# Mutating a minibinder against a Verrucomicrobium transcription elongation factor

The target is a transcription elongation factor from Verrucomicrobium, possibly a single domain of it.

Target sequence: MNKEAVIQEIIAALTAQVEAYHRAARDAYAAATDPGSRAENKYDTRSLEASYLARGQAMRVAETEEALVAYRALRCRPLEAGEPAALGALVQLTGPEGVSCYFLGPTAGGTEVQHEGREILVITPSSPLGQLLVGAKVGSQVVLPGGRSGQRSQVVAVL

Starting binder: SEEELREYQRVVRAIFEELREALRRARSDEERERIIERYKRRLDRILLYFFPDYSRLFEEFRQ

Computed backbone of the complex, before any changes:
Amino acid sequence: MNKEAVIQEIIAALTAQVEAYHRAARDAYAAATDPGSRAENKYDTRSLEASYLARGQAMRVAETEEALVAYRALRCRPLEAGEPAALGALVQLTGPEGVSCYFLGPTAGGTEVQHEGREILVITPSSPLGQLLVGAKVGSQVVLPGGRSGQRSQVVAVL
Amino acid sequence: SEEELREYQRVVRAIFEELREALRRARSDEERERIIERYKRRLDRILLYFFPDYSRLFEEFRQ
Repeated sequence: MNKEAVIQEIIAALTAQVEAYHRAARDAYAAATDPGSRAENKYDTRSLEASYLARGQAMRVAETEEALVAYRALRCRPLEAGEPAALGALVQLTGPEGVSCYFLGPTAGGTEVQHEGREILVITPSSPLGQLLVGAKVGSQVVLPGGRSGQRSQVVAVL
Repeated sequence: SEEELREYQRVVRAIFEELREALRRARSDEERERIIERYKRRLDRILLYFFPDYSRLFEEFRQ
């Protein structure tokens, strides 16, 4: 498992998201300014509605661009054996439903990437799952949220 | 997050359906103008509820 490659996959995923949000923002802006949708009635609200929808799309662009800045600036050193999970760690667990992989990132929780045929989920330290994993070491047992009652997963790698 | 954006969009669309209903019941252009301004203020509050940093990040949208 190559942590630098995982970080580059996260950057690639966020880059694709920014491009998708840019297209959506452009389309929403075009809908808001479409000459064919205005001028029939000064109380026609479709253009106004499109403008408020476009503002939401533009905000997602700004938020995702900030996430890209954070990941490009991220400095993640290799962890030594026995080191606890913290921001910048790659954590692997095994449990009843198989192997799970998480990256503890500064932002963009919920981003999923593939590396060497394995799905890795970005989570933040402040998230419920992140709070469970921060400080965990190889051998730690964790009860994952949303799992069946009493089921435990074991940390098998912290990189 | 994408979930927050989808919820924002759902809320905006619902408010605009409500606005269009209110405009249909209005009896004068003066009343319609007042209704639109009231709803624009409500929508601005919704925008800032979902995106608190909006005004800081998007000053050109405010100008």

Every structure and effect described here comes from computational prediction, not measurement.

## Trial 1

Judged against the starting binder, our first working design, the R13M + F16H + E33G + I36T variant has a looser predicted hold on the target. In the first helix, H16 hydrogen-bonds to target T45 but gives up the phenylalanine's packing on target L48 and Y52, while M13 leaves target L53. In the second, G33 and T36 only graze target Y43. The new hydrogen bonding probably cannot repay the lost packing, and the working design stays.

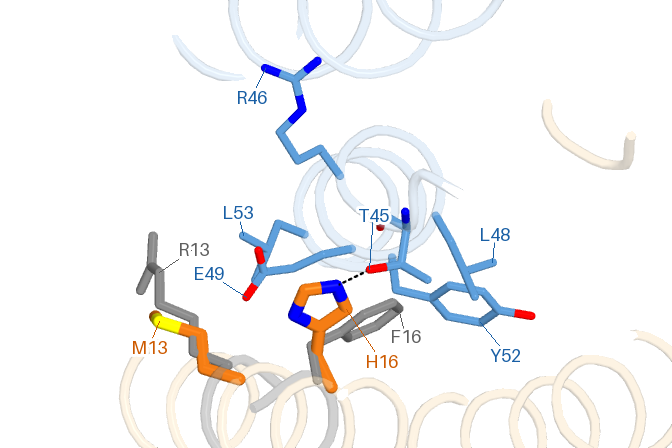
F16H and R13M near target T45, E49, Y52 and L53, with old side chains gray, new ones orange and target residues blue. Dashes in these pictures mark polar contacts in a single prediction; some don't hold up in repeat predictions, and the text doesn't count them.

## Trial 2

The predicted outcome of L5F + F16V + L23F + F58Y is a gain in binding. F5 keeps the leucine's contacts with target G56 and R60 and adds Q57, plausibly because a broad ring covers the space beside a glycine well. F23 settles against target Y43 and T45, while V16 retains only target E49 and Y58 only target M59. Binder E2 and R13 gain salt bridges to target R60 and E49, respectively. No single mutation can take the credit, and all four enter the working design.

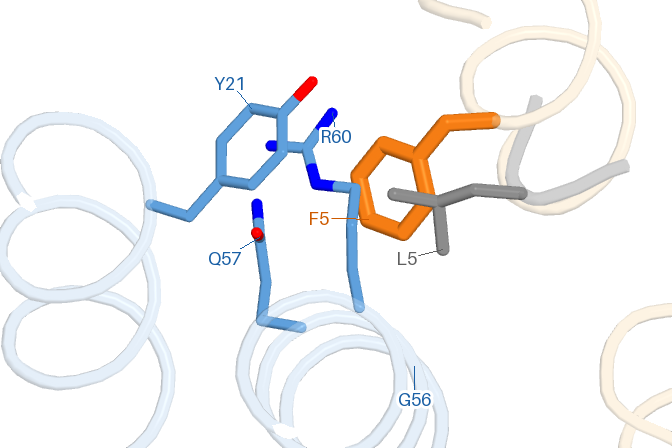
L5F beside target Y21, G56, Q57 and R60.

## Trial 3

With E4K + Y8T + I15T + F51Y in place, the binder is predicted to outperform the working design. K4 forms a salt bridge with target E63, where the glutamate had no stable contact, and this charge pairing may explain the gain. T8 gives up the tyrosine's hydrogen bond to the backbone of target Y52, whose ring now meets binder V12 and L47. Y51 stays on target M59, and position 15 remains off the interface. All four are carried forward.

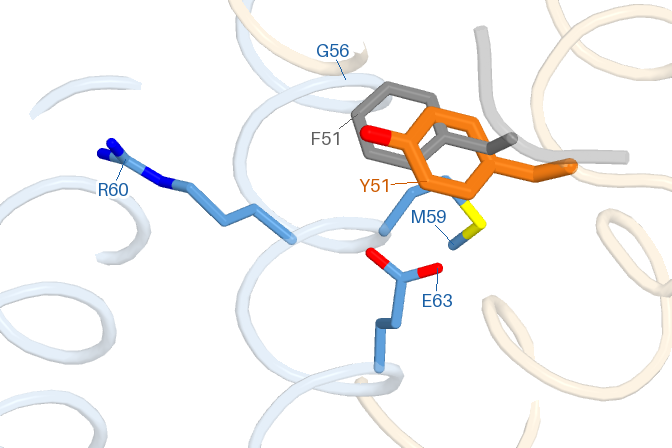
F51Y among target G56, M59, R60 and E63.

## Trial 4

Against the working design, the R20Q + L43I + D44L variant's predicted hold is far looser. No reliable bound structure emerges, so only the old contacts offer clues. Binder R20 pairs with target E49 and hydrogen-bonds to T45, while binder L43 and D44 meet target Y52 through packing and a hydrogen bond. Glutamine lacks the charge and leucine the polar group, either of which could matter. The working design stands.

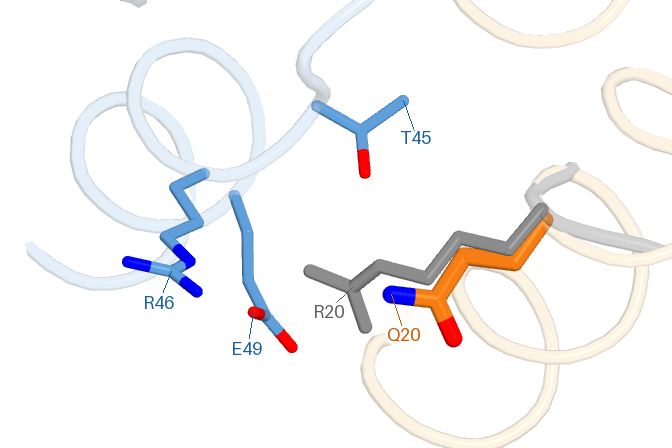
R20Q, laid onto the earlier pose, near target T45, R46 and E49.

## Trial 5

E2R + F5R + F61D brings a large predicted loss of binding. Binder E2's salt bridge to target R60 and hydrogen bond to Y21 disappear. R5 puts positive charge close to that same arginine and leaves target G56 and Q57, so repulsion and poorer packing are likely causes. D61, in the binder's tail, loses the ring's contact with target A58 and V61. None is kept.

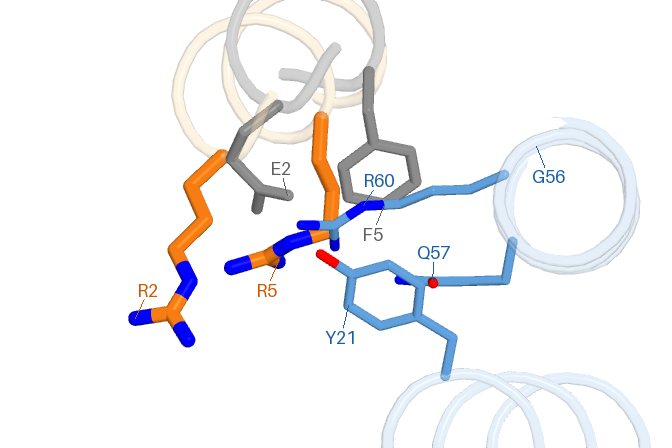
F5R and E2R around target Y21, Q57 and R60.

## Trial 6

Carrying R20N + F23N + Y51I + R56L, the binder falls far below the working design in prediction. N20 still hydrogen-bonds to target T45 but cannot form the salt bridge to E49. N23 only brushes target Y43 and T45, L56 drops the salt bridge to target E66, and I51 stays on target M59. Binder K4 also loses target E63. The loss of charge pairs may add up, and the variant is discarded.

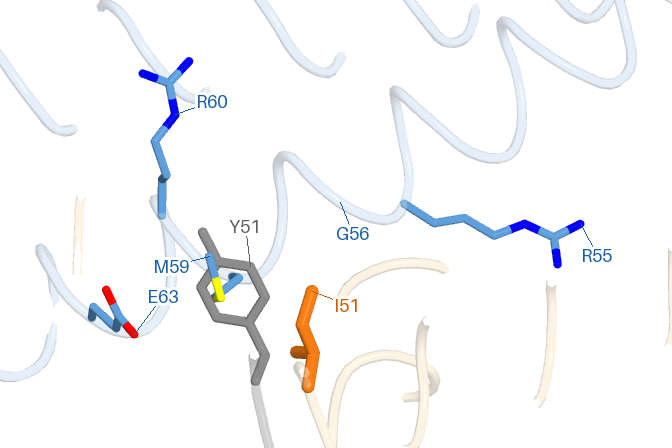
Y51I near target R55, M59, R60 and E63.

## Trial 7

Compared with the working design, the E2I + V12E + R20Y + L57K variant has a much weaker predicted grip. Its placement on the target is uncertain. The mutations remove the charges that pair with target R60 and E49. They also put charge where binder V12 lies against target Y52 and L53, and where binder L57 meets target M59 and A62. Any of these could be costly, and none is adopted.

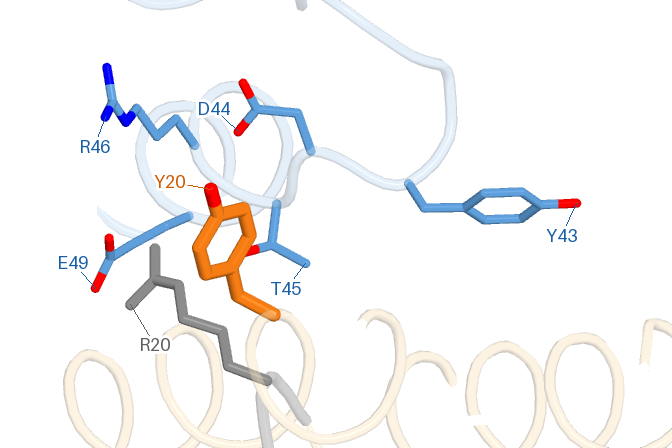
R20Y, superimposed on the earlier pose, near target Y43, T45 and E49.

## Trial 8

The computed result of V16H + D44Y + Y54F is a large loss of binding. The complex cannot be modelled with confidence. Histidine replaces a small nonpolar side chain against target E49, a bulky tyrosine replaces the aspartate bonded to target Y52, and F54 lacks the hydroxyl of the tyrosine that hydrogen-bonds to target R55. Crowding and lost hydrogen bonds are both possible, and the working design is unchanged.

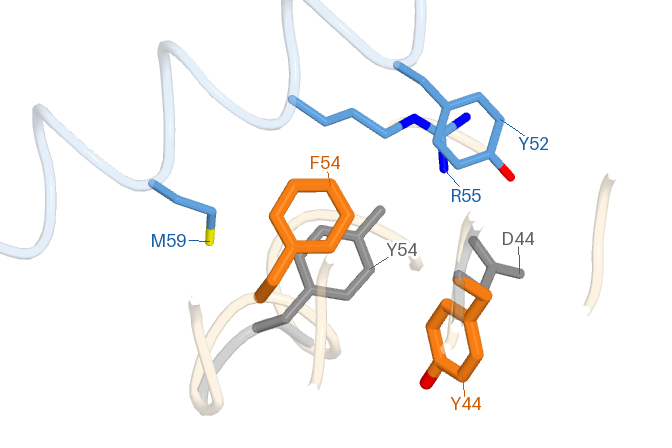
Y54F and D44Y, laid onto the earlier pose, beside target Y52, R55 and M59.

## Trial 9

With S1H + Q9Y + V16N, the binder is predicted to underperform the working design by a wide margin. H1 gains packing on target E63 and A108 and a hydrogen bond to T64. However, Y9 loses the glutamine's hydrogen bond to the backbone of target L53, and although N16 still meets target E49, nearby binder R20 lets go of target T45. New contacts at the terminus apparently cannot offset losses along the helix. The variant is dropped.

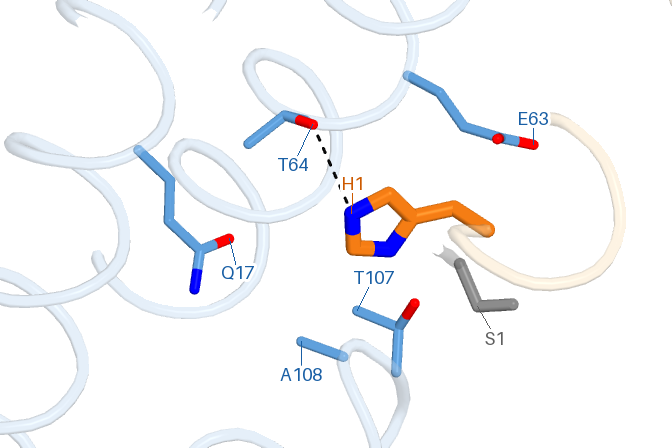
S1H near target E63, T64 and A108.

## Trial 10

Judged against the working design, the F23V + R32L + R56H + F61V variant's predicted hold is neither firmer nor looser. L32 rests on target Y43 as the arginine did, and binder E33 joins it there. V23 only skims target T45, H56 loses the salt bridge to target E66, and V61 leaves target A58 and V61. These contacts seem dispensable, which weakens the case against positions 23 and 56 in trial 6. The working design remains.

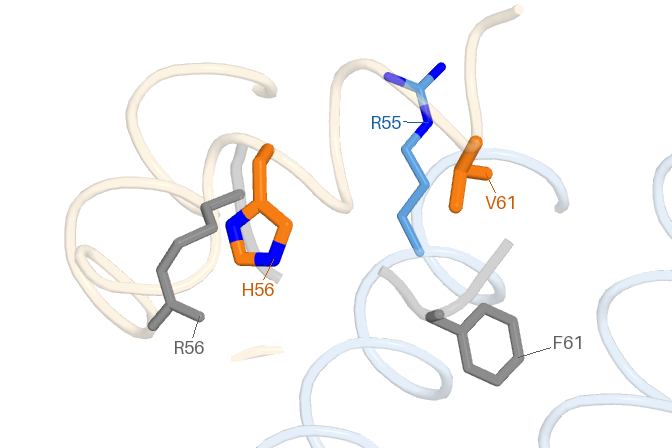
F61V and R56H with target R55, the old binder laid onto the new pose.

## Trial 11

The predicted outcome of K4N + L19T + R20Q + L43R is a steep loss of binding. No dependable pose is found. N4 and Q20 lack the charges that pair with target E63 and E49, and T19 offers less nonpolar surface to target T45. R43 brings a charge to the leucine's place against target L48 and Y52, probably a poor match for that hydrophobic patch. Nothing is carried forward.

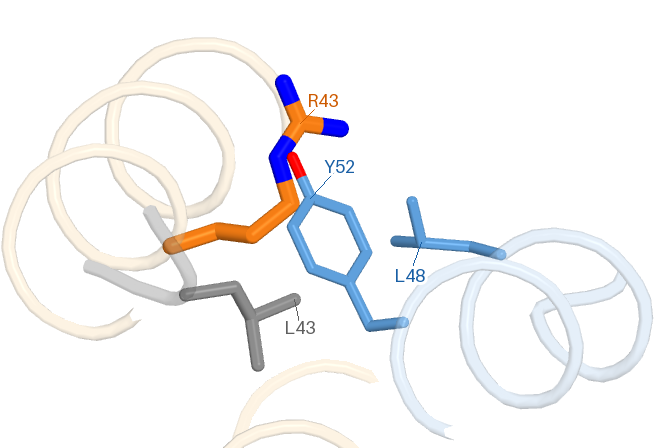
L43R, placed on the earlier pose, beside target L48 and Y52.

## Trial 12

With V12Y + R13K + E33L + L43F in place, the binder does far worse than the working design in prediction. Its bound position is again unresolved. Binder V12 and L43 both touch target Y52, and aromatic rings at both positions may overfill the space. K13 shortens a side chain lying on target L53, and L33 cannot keep the salt bridge to target K42. The working design stays.

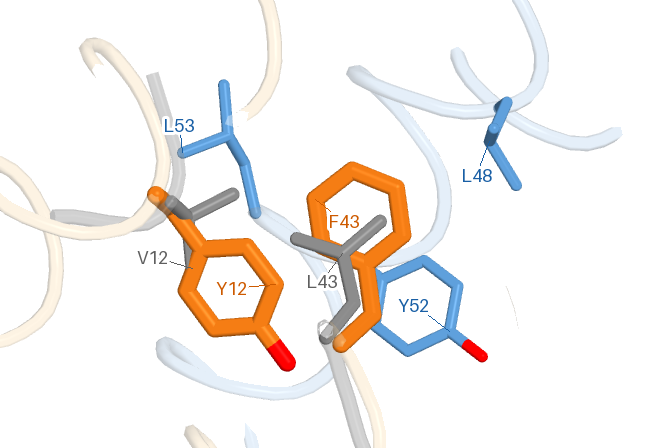
V12Y and L43F, laid onto the earlier pose, around target L48, Y52 and L53.

## Trial 13

Relative to the working design, the K4E + F5L + Y51F + Y58F variant's modelled hold is far looser. All four mutations restore starting residues. E4 faces target E63 with like charge, L5 loses target Q57, and binder E2 no longer pairs with target R60. F51 and F58 both keep target M59, though F58 leaves target R55 and A58. The result supports the earlier substitutions as a group, and they are retained.

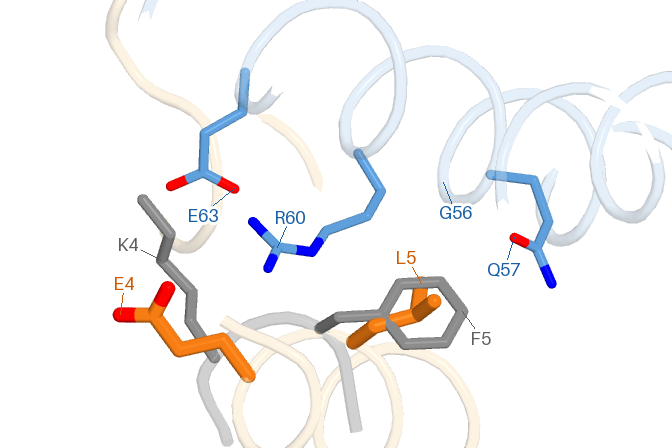
F5L and K4E near target Q57, R60 and E63.

## Trial 14

F23G + R32I + Y54H + F61Y makes no real change to predicted binding. G23 loses its contacts altogether, more evidence that the ring is optional, and I32 stays on target Y43. The tail rearranges: H54 trades a hydrogen bond to target R55 for one to E66, while Y61 bonds to target H22 and spreads over A25, R26 and Y29. Binder L57 and Y58 leave target M59, so gains and losses may cancel. The working design is kept.

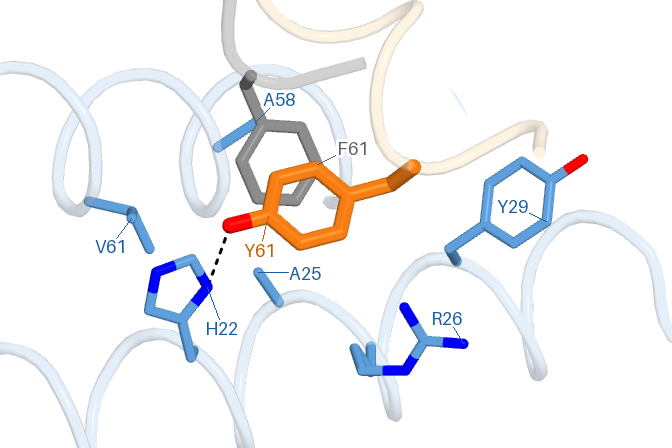
F61Y among target H22, A25, R26 and Y29, with the old binder laid onto the new pose.

## Trial 15

Given E2I + V12E + Y54F, the binder is predicted to fall well short of the working design. It has no trustworthy placement. As in trial 7, it lacks the partner for target R60 and aims a carboxylate at target Y52 and L53, now with binder R20 intact. That shared pair is suspect, though F54 also gives up the hydrogen bond to target R55. The variant is set aside.

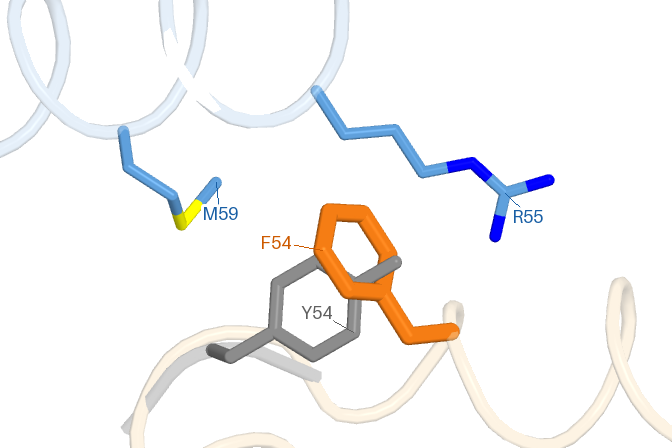
Y54F, superimposed on the earlier pose, beside target R55 and M59.

## Trial 16

Judged against the working design, the E2Q + F5H + Y54F + R56K variant's predicted hold is looser. Neutral Q2 loses the salt bridge to target R60. H5 leaves target G56 but keeps R60 and hydrogen-bonds to Q57, so a ring here may preserve part of the fit. F54 retains only target M59, and K56 misses target E66. The lost polar contacts may explain the decline, and none of the mutations is kept.

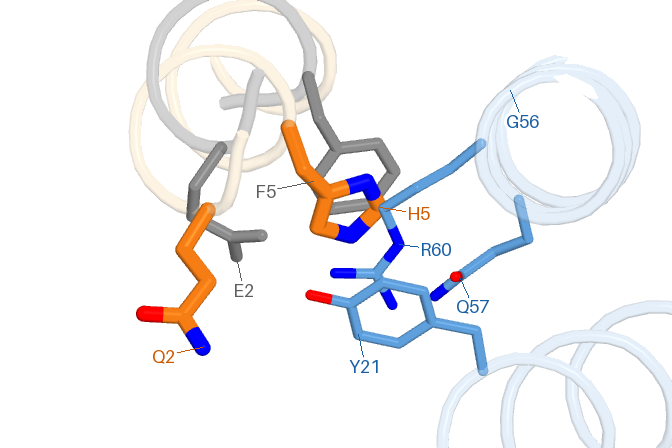
F5H and E2Q near target Y21, Q57 and R60.

## Trial 17

The expected outcome of F5A + L47I + Y51F + Y58W is a large loss of binding. A5 reaches only target R60, and binder E2 loses both target Y21 and R60, suggesting that the ring at position 5 helps seat this end of the helix. I47 leaves target R55, W58 keeps only that residue, and F51 touches target M59 and E63. The working design stands.

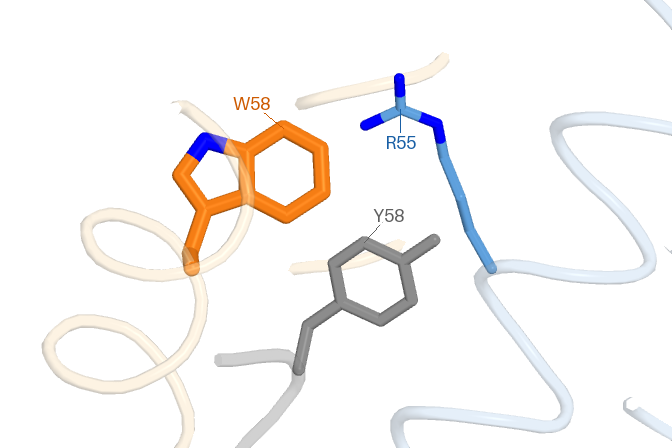
Y58W beside target R55, with the old binder laid onto the new pose.

## Trial 18

With D53G + E59P + F61D in place, the binder is predicted to outperform the working design. G53 only grazes target M59, P59 is as free of steady contacts as the glutamate was, and D61 leaves target A58 and V61. These contacts do not explain the gain, though glycine and proline might favor a better tail conformation. All three are adopted, including F61D, which therefore seems an unlikely cause of the loss in trial 5.

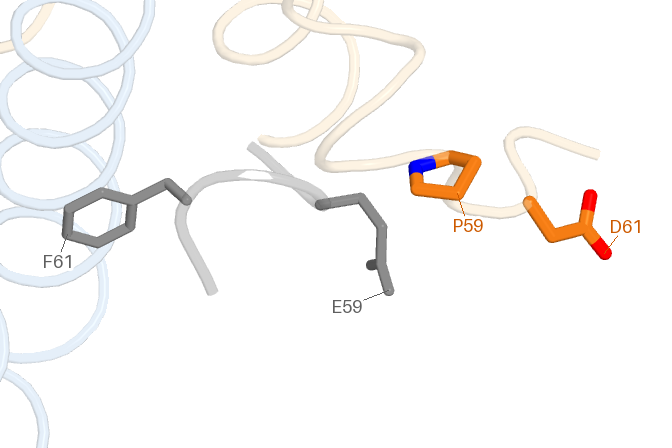
F61D and E59P, with the old binder laid onto the new pose and no target residue close enough to draw.

## Trial 19

Against the updated working design, the S1N + F5K + V16H variant's predicted hold is far looser. No convincing complex is obtained. The original serine makes only glancing contact, so the other mutations are likelier causes: K5 swaps the ring for a positive charge beside target R60, and H16 enlarges the side chain against target E49. The working design is unchanged.

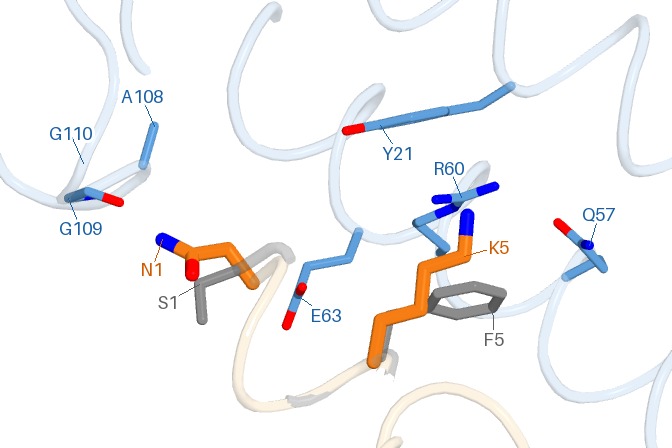
F5K and S1N, laid onto the earlier pose, near target Q57, R60 and E63.

## What the target wants from a binder

The best design comes from trial 18 and also carries the mutations of trials 2 and 3. It is predicted to bind far better than the starting binder, with a confidently modelled interface.

Final binder: SEEKFRETQRVVRATVEELREAFRRARSDEERERIIERYKRRLDRILLYFYPGYSRLYPEDRQ

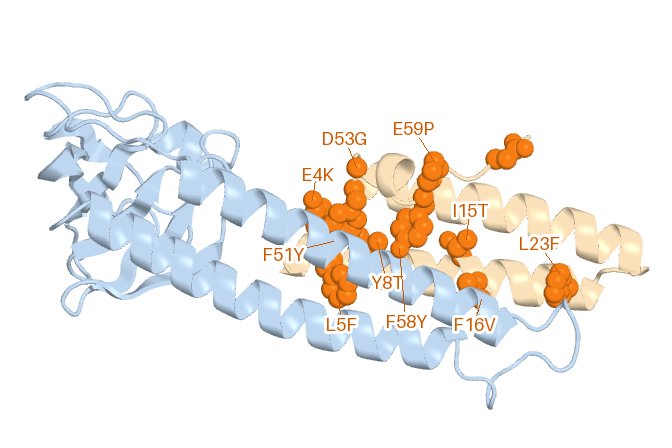
The final complex, with the target pale blue, the binder pale orange and side chains that differ from the start as orange spheres.

Because mutations always came in groups, the preferences at individual positions are inferences. The predictions favor a nonpolar core along the target helix that bears L48, Y52, L53 and G56. Binder F5 covers target G56, Q57 and R60, while binder V12, L43 and L47 supply aliphatic packing around target Y52. Valine suits binder position 16, where histidine and asparagine appear only in losing variants.

Around this core, the predictions favor complementary charges: binder E2 with target R60, binder K4 with target E63, binder R20 with target E49, and binder D44 with target R55. Hydrogen bonds run from binder Q9, R20 and D44 to the target's L53 backbone, T45 and Y52, respectively. In the tail, binder Y51, Y54 and Y58 gather on target M59, and G53, P59 and D61 are favored as a set. Binder positions 23, 32, 56 and 61 appear tolerant of change.

The predictions disfavor positive charge facing target R60, negative charge facing target E63, charged or aromatic residues at binder positions 12 and 43, and replacement of binder F5, R20 or D44.